Interviewer: The target is a FadR/GntR family transcriptional regulator from Burkholderiales, possibly just one domain: MAFPRLHTPPTLTDTVAKQLLAEIDAGRVLPGEKLPTETRLAEQFGVSRTVIREAVSRLRQDGIVEARQGSGVFVTGQGGERALRIDAAELS

The starting binder is an antibody Fv, its heavy chain (HC) and light chain (LC) each numbered sequentially: VH: DVKLQESGGGSVKLGGSLKLSCVVSGFSISNEDMSWVRQTPEKRLELVAVIESDDGKTYYPDNVKGRFTISRDNAENTLYLQMSSLKSEDTALYYCARLGFIQPVFDYWGQGTSVTVSS VL: DIQLTQSPASLAVSLGQRATISCRASQSLEYDGEYDLHWYQHKPGQPPKLLIKYADQLRSGVPARFSGSGSGTDFTLNIHPVEEEDTATYYCQHMDDLPVTFGGGTKLEIK

The two are predicted to dock like this:
Amino acid sequence: MAFPRLHTPPTLTDTVAKQLLAEIDAGRVLPGEKLPTETRLAEQFGVSRTVIREAVSRLRQDGIVEARQGSGVFVTGQGGERALRIDAAELS
Amino acid sequence: DVKLQESGGGSVKLGGSLKLSCVVSGFSISNEDMSWVRQTPEKRLELVAVIESDDGKTYYPDNVKGRFTISRDNAENTLYLQMSSLKSEDTALYYCARLGFIQPVFDYWGQGTSVTVSS
Amino acid sequence: DIQLTQSPASLAVSLGQRATISCRASQSLEYDGEYDLHWYQHKPGQPPKLLIKYADQLRSGVPARFSGSGSGTDFTLNIHPVEEEDTATYYCQHMDDLPVTFGGGTKLEIK
């Protein structure tokens, strides 16, 4: 087995998740507001819908967004706590 | 705490030039699509220019293309609109505004700066 | 290019009643179950303010008396109950790939 001698480069999913978080932190989608659909995000980022789904899943896992069945994915209303949690998680 | 502040408006003769500025605080304009939108005396809103965060690609509608130039100074976090060959129909209240990437709406606007073109 | 036609051009409404503002697109704005139609409020002496995204998604911090509806080509902004501070011009907006399209505006006055 070959050992990696360099850091694994970021996946496309890692890149999209970071950029989507940056969009949320920039105030493009405010707490309580809905994210665009997977199809729109895929088109805008120039990636597959599967990549978007995985990136959003990471943000949901970190509490940055939440799914509301039949209504879509929403940014949480966790301003200060969201900022604190993001700081702790961004080292991943 | 997002604030956009335009300046540089005034009265100018037909065929003249004017440079508008928009100082931004609360976000870095280098990472954003930024725009100029004007309100005419007839209360119509018209897009005037866009500069994209990516490669700094620009867009101008036909009625200002070749006469207006959007640019930015990332170190000063300032957006510019250089206007030349001004016409009477360029008389308007000029706003700088942020154009969203994932949701292409104008979510933050400045107070506007007035431009009057007279003979 | 898509045209947006707003009606009426101006509207006078009694305090506490309902204001209804229409925006009609020259073709369907539907994409992936959403409608690319947005609403702005512009009060004299203030910057324009985004109210509603994608026909019916109220921006955070906008009072719940504002609501949007519609589909396909026909969209409506409702204000109920109308308050003194709602005196403004209201614009609908659509963005395909560039350029941006704005409606012609609807001026609301409280009588």

What does the site look like?

Designer: It spans the target's helical residues Q19 to A26, a loop from G27 to T37, and another helix from T39 to F45. HC CDR-H3 lies against E23, P36, L41 and F45, acidic LC CDR-L1 faces K34 and R40, and LC CDR-L2 meets L30 and E33. Every structure and outcome here is computed, not measured.

Interviewer: True or false: a design with HC G26F, HC N31D and LC M95I is predicted to bind about as well as the start.

Designer: False; it is predicted to bind better, and becomes the running best. In CDR-H1, HC F26 reaches target A89, where glycine made no lasting contact, and HC K3 gains contacts with I86 and E90, including a salt bridge to the latter. HC D31 gives up a marginal touch on R28, and LC 95 stays off the target. The added surface may help, but no substitution can take individual credit.

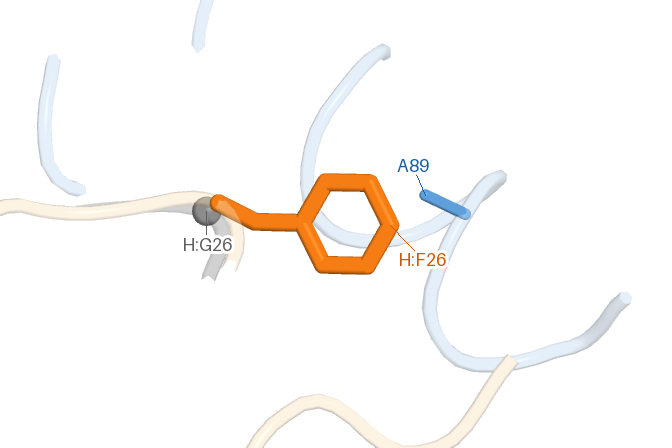
HC G26F near target A89, with the old binder laid onto the new pose, the old side chain gray, the new orange and target residues blue. Here and below, any dashes link polar atoms that lie close in one sampled model; the text goes by what most predictions agree on, which may be fewer bonds.

Interviewer: Consider LC D36W. Does it raise, lower or preserve predicted binding?

Designer: It lowers it sharply. LC D36 forms a salt bridge with target R40, and the variant has no reliable placement. A bulky, neutral ring probably cannot replace that charge pairing.

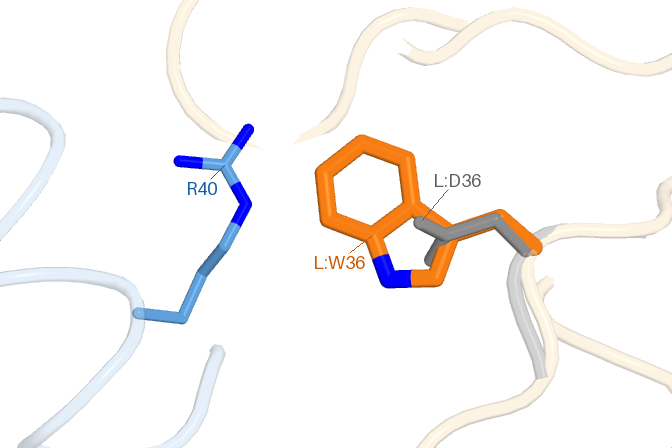
LC D36W with target R40.

Interviewer: What is your best estimate for HC L99F: stronger, weaker or preserved binding?

Designer: Preserved, by this estimate, so leucine stays. This CDR-H3 leucine only grazes target R28. Phenylalanine hydrogen-bonds to R28 through its backbone, which needs no particular side chain, while HC Y108 loses contact with E90.

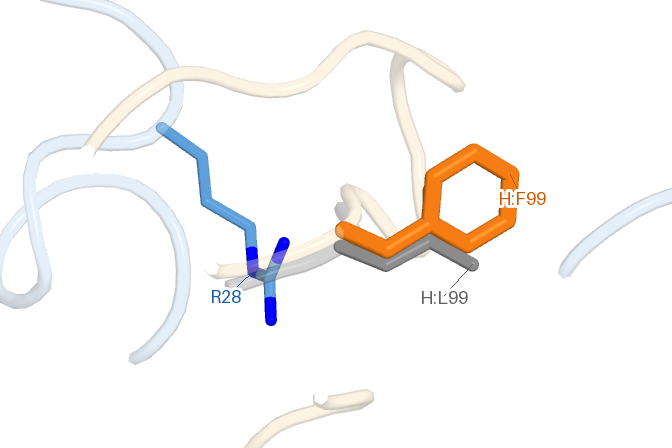
HC L99F with target R28.

Interviewer: Where does HC D107P land relative to the running best?

Designer: Far below it in the prediction, with no dependable pose. HC D107 only brushes target G27 and R28, so lost contacts explain little. Proline may distort the base of CDR-H3.

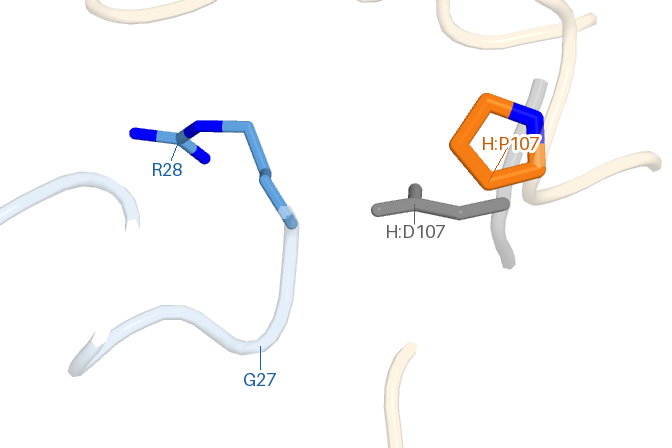
HC D107P with target G27 and R28.

Interviewer: Is the binder improved by HC L99S with HC G100L?

Designer: It appears not; predicted binding worsens greatly. Both original residues skim target R28, and the variant's placement is uncertain. The loop may need glycine's flexibility or a large residue at 99; this pair cannot tell us which.

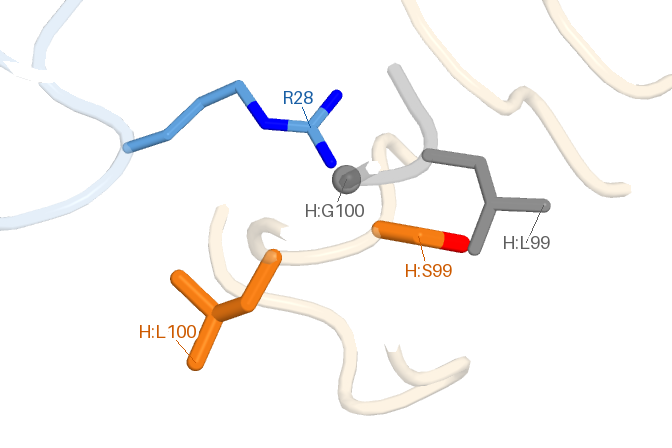
HC L99S and G100L with target R28.

Interviewer: Imagine a version differing only by LC D32N, Q57E and R59N. How would its affinity compare?

Designer: Much lower, as modelled, and without a trustworthy pose. In the running best, LC D32 hydrogen-bonds to target T37 and T39, LC Q57 rests against K34, and LC R59 touches L30 and pairs with E33. Removing that arginine while adding glutamate could disfavor the approach to E33, but the effects are entangled.

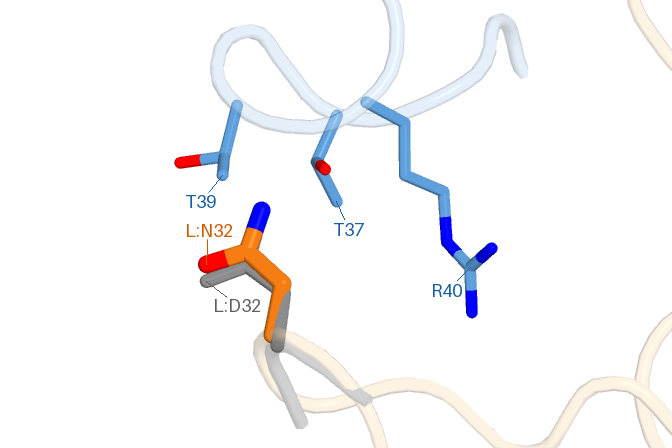
LC D32N with target T37, T39 and R40, the variant laid onto the earlier design's pose.

Interviewer: True or false: LC D32G leaves predicted binding about equal.

Designer: False; it is predicted to bind worse. Glycine offers a backbone hydrogen bond to target T37, but loses aspartate's hold on T39. The salt bridge from LC E34 to target K34 also goes, suggesting that aspartate steadies this part of CDR-L1.

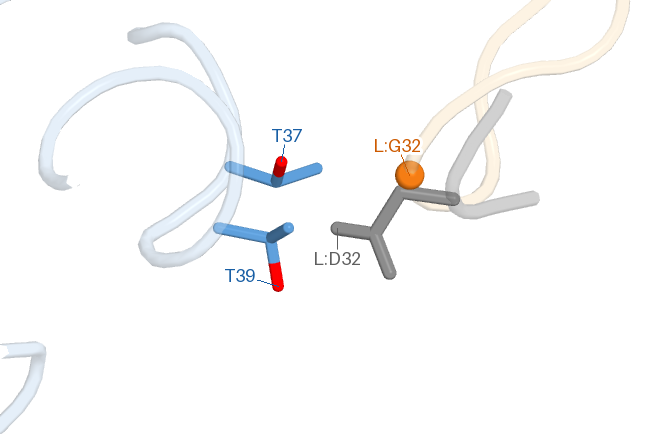
LC D32G with target T37 and T39.

Interviewer: Consider LC D32N alone. Does it raise, lower or preserve binding?

Designer: It lowers predicted binding. Despite its similar shape, asparagine loses the hydrogen bonds to target T37 and T39, hardly reaching the latter. LC Y31's backbone bond to R40 and LC E34's bridge to K34 disappear too. Taken with glycine, this suggests the threonine hydroxyls favor a charged acceptor. Aspartate stays.

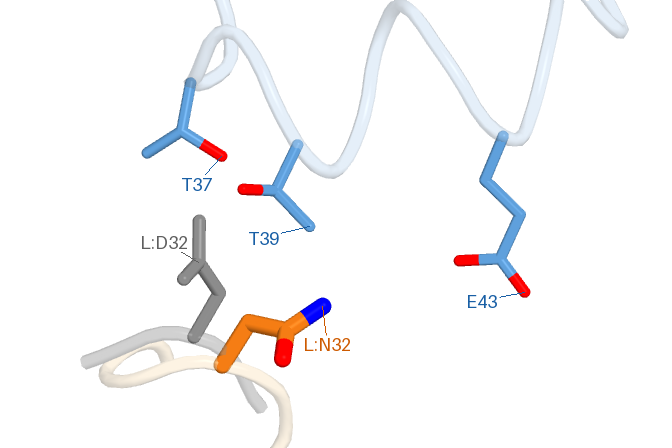
LC D32N with target T37, T39 and E43.

Interviewer: Would you estimate that HC G100D with LC R59K strengthens, weakens or preserves binding?

Designer: Weakens it greatly, by this estimate, leaving the pose unresolved. HC G100 is just within reach of target R28, while LC R59 contacts L30 and E33. Lysine keeps the charge, and both designs replacing G100 fare badly, so I suspect the glycine matters, though neither isolates it.

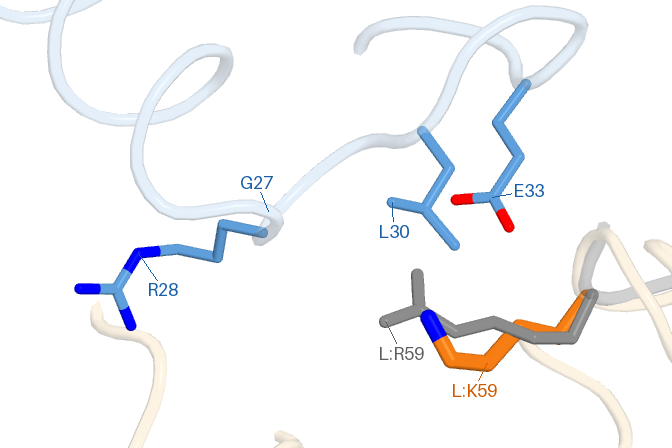
LC R59K with target G27, R28, L30 and E33.

Interviewer: Where does HC F101Q with LC P99V land?

Designer: Above the running best in the prediction, and both carry forward. HC F101 lay against target E23, Q44 and F45; glutamine instead hydrogen-bonds to Q19 and leans on R28. An amide plausibly suits these polar neighbors. LC 99, in CDR-L3, has no stable target contact either way, but this design cannot exclude its contribution.

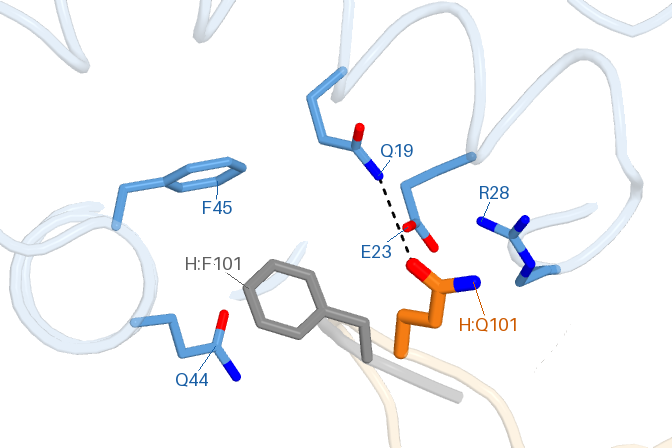
HC F101Q with target Q19, E23, R28, Q44 and F45.

Interviewer: Is the binder improved by HC D33H?

Designer: It appears so in the prediction, and this becomes the running best. Neither residue at this CDR-H1 position holds a contact with the target, so contacts don't explain the gain.

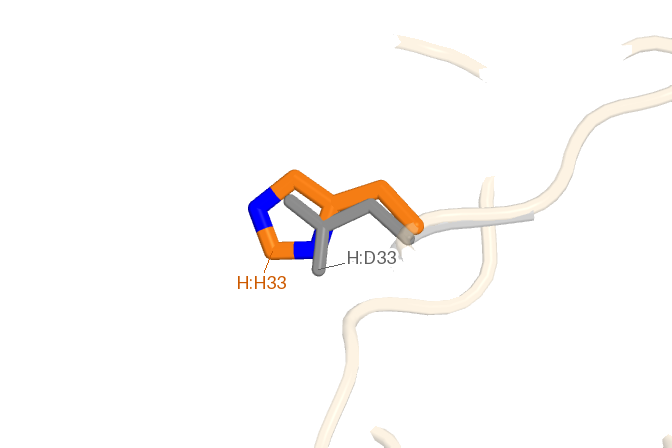
HC D33H, with no target residue close enough to draw.

Interviewer: Imagine changing only HC I102R. How would affinity compare?

Designer: Predicted affinity is far lower. Isoleucine nestles against target V29, P36, L41, F45 and E23. Arginine keeps E23, F45 and the backbone hydrogen bond to Q44, but loses V29, P36 and L41. New contacts, its own with Q44 and LC Y31's with E43, don't compensate. This hydrophobic pocket seems ill suited to a long, charged side chain.

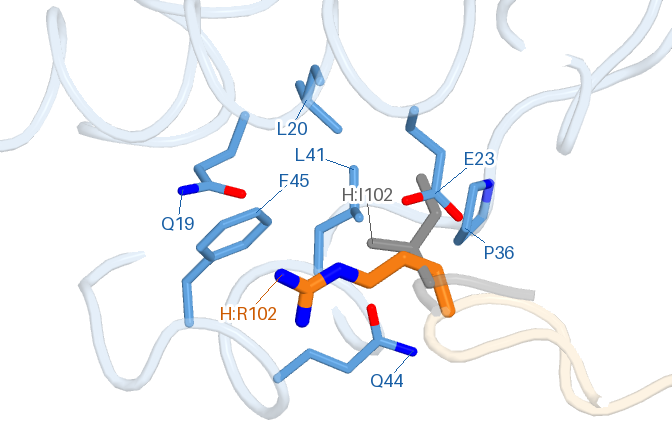
HC I102R with target residues including E23, P36, L41, Q44 and F45.

Interviewer: True or false: the reversion HC Q101F is predicted to bind about equally.

Designer: False; it is predicted to bind far worse. The ring leaves glutamine's contact with target R28 and returns to E23, Q44 and F45, while LC R59 regains its bridge to E33. This isolates position 101 and supports glutamine's part in the earlier gain. Burying acidic E23 under a ring may be costly.

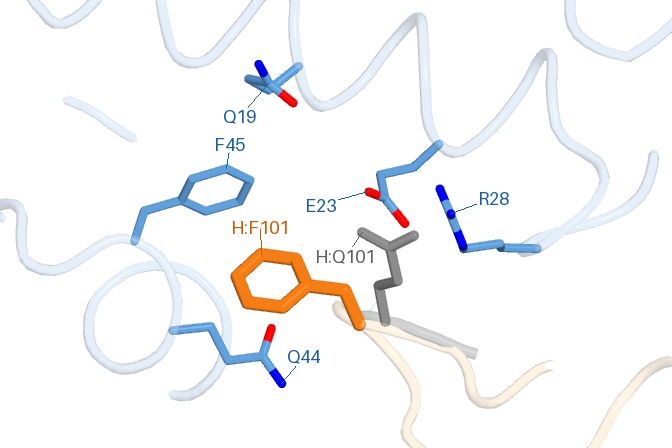
HC Q101F with target Q19, E23, R28, Q44 and F45.

Interviewer: Consider HC E32K with HC Q101E. Is binding raised, lowered or preserved?

Designer: Greatly lowered in the prediction, with no convincing pose. HC E32 formed a salt bridge with target R28, and HC Q101 lay against that arginine. Lysine could repel R28, and glutamate could be repelled by E23; either might be responsible.

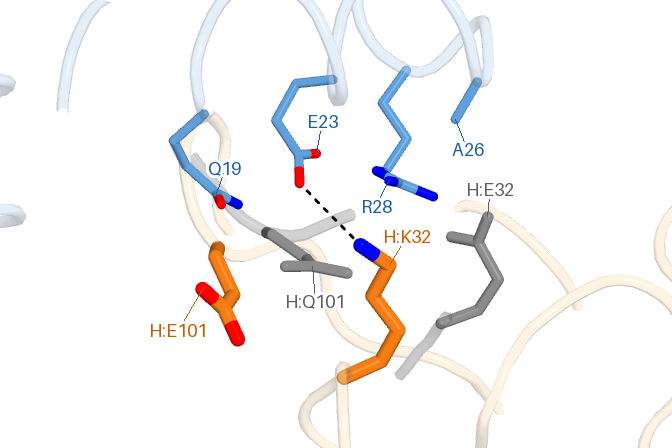
HC E32K and Q101E with target Q19, E23, A26 and R28.

Interviewer: What is your best estimate for HC Q101R with HC Y108W?

Designer: Binding weakens, by this estimate. Arginine still touches target R28 and bridges to E23, but brings positive charges together. HC W108 reaches I86, where tyrosine had no lasting contact. HC I102 trades L41 for Q44, while LC Y31 gains against E43 and LC R59 bridges to E33. Repulsion or disturbance of the pocket may outweigh these gains, though tryptophan could share the blame.

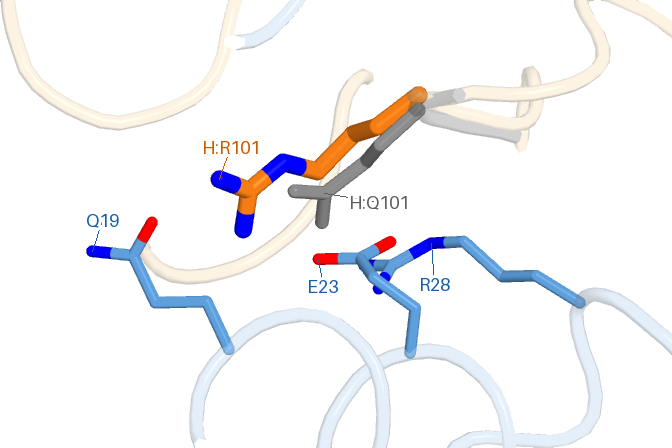
HC Q101R with target Q19, E23 and R28.

Interviewer: Where does LC D36S with LC Y54K land?

Designer: Far below the running best, as computed, and its placement is unreliable. Serine removes the salt bridge to target R40; LC Y54, in CDR-L2, had no persistent contact. Alongside the tryptophan result, this points toward needing an acid at 36, although lysine may also hurt.

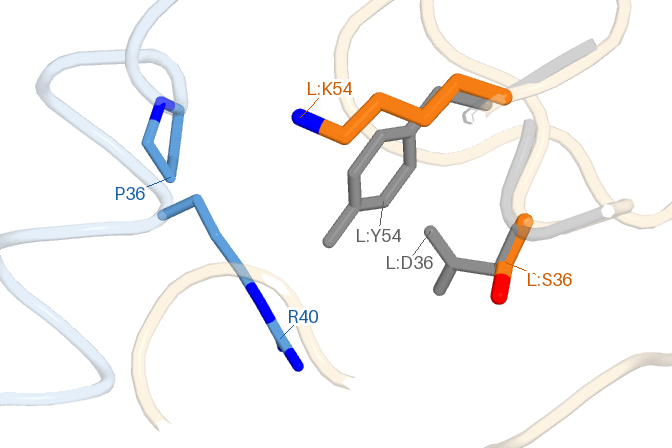
LC D36S and Y54K with target P36 and R40.

Interviewer: Is the binder improved by HC R98F?

Designer: It appears not; predicted binding worsens. HC R98 sits near the like-charged target R28, but hydrogen-bonds to the backbone of A26. Phenylalanine lies against R28 and cannot make that bond. HC F27 gains A26 and HC D107 bridges to R28, yet HC Q101 loses R28 and HC E32 approaches acidic E23. Arginine's bond seems worth its repulsion.

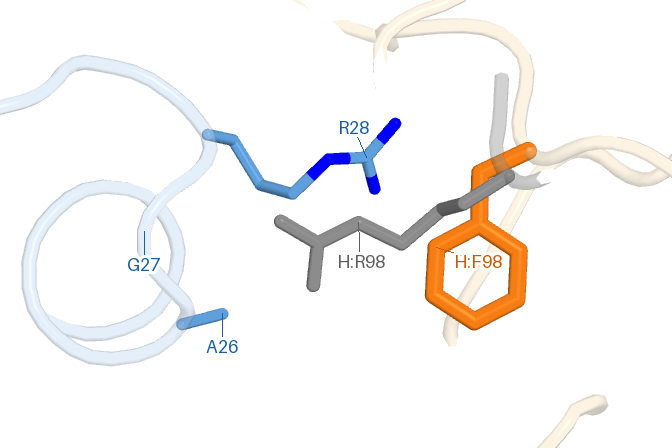
HC R98F with target A26, G27 and R28.

Interviewer: Imagine a version differing only by LC Y31H. How would its affinity compare?

Designer: Predicted affinity is roughly unchanged, so tyrosine stays. Both rings rest on target R40 and hydrogen-bond to E43. Histidine adds a hydrogen bond to R40, but LC D32 loses its bond to T39, perhaps an even trade.

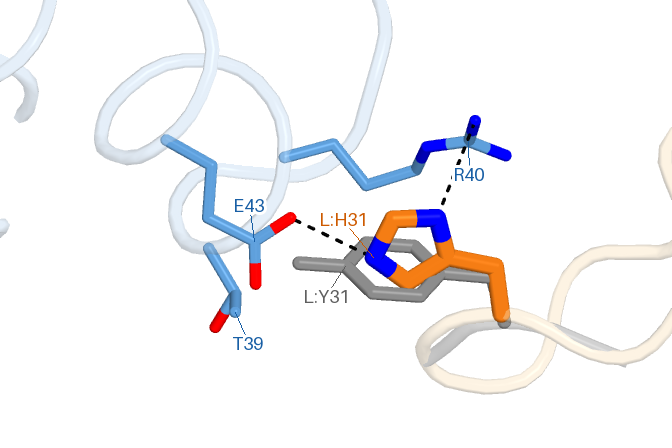
LC Y31H with target T39, R40 and E43.

Interviewer: Which design is best overall?

Designer: The one carrying HC G26F, N31D, D33H and F101Q with LC M95I and P99V. It is predicted to bind far better than the start, with a confidently modelled interface: VH: DVKLQESGGGSVKLGGSLKLSCVVSFFSISDEHMSWVRQTPEKRLELVAVIESDDGKTYYPDNVKGRFTISRDNAENTLYLQMSSLKSEDTALYYCARLGQIQPVFDYWGQGTSVTVSS VL: DIQLTQSPASLAVSLGQRATISCRASQSLEYDGEYDLHWYQHKPGQPPKLLIKYADQLRSGVPARFSGSGSGTDFTLNIHPVEEEDTATYYCQHIDDLVVTFGGGTKLEIK

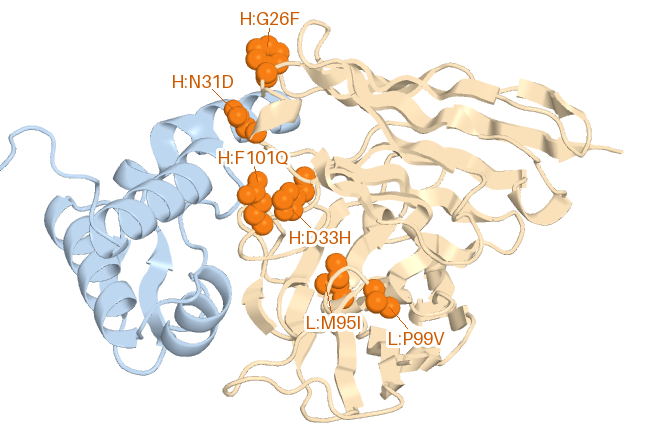
The whole final complex, with the target pale blue, the binder pale orange and side chains differing from the start as orange spheres.

Interviewer: What does this target want from a binder?

Designer: The predictions favor a hydrophobic anchor surrounded by well-matched polar groups. HC I102 fills the pocket of target V29, P36, L41 and F45, with HC Q103 bonding to K34's backbone alongside. Around target R28, they favor neutral, polar HC Q101, acidic HC E32, and HC R98 bonding to A26.

In the LC, they favor aspartate at 32 for target T37 and T39, acids at 34 and 36 for K34 and R40, and a hydrogen-bonding ring at 31. LC K53, R59 and S60 cover the stretch from target L30 to E33, though none is varied alone.

They argue against arginine in the pocket, phenylalanine at HC 98 or 101, proline at HC 107, and removing LC D32 or D36. More tentatively, they disfavor charge at HC 101 and replacing HC G100.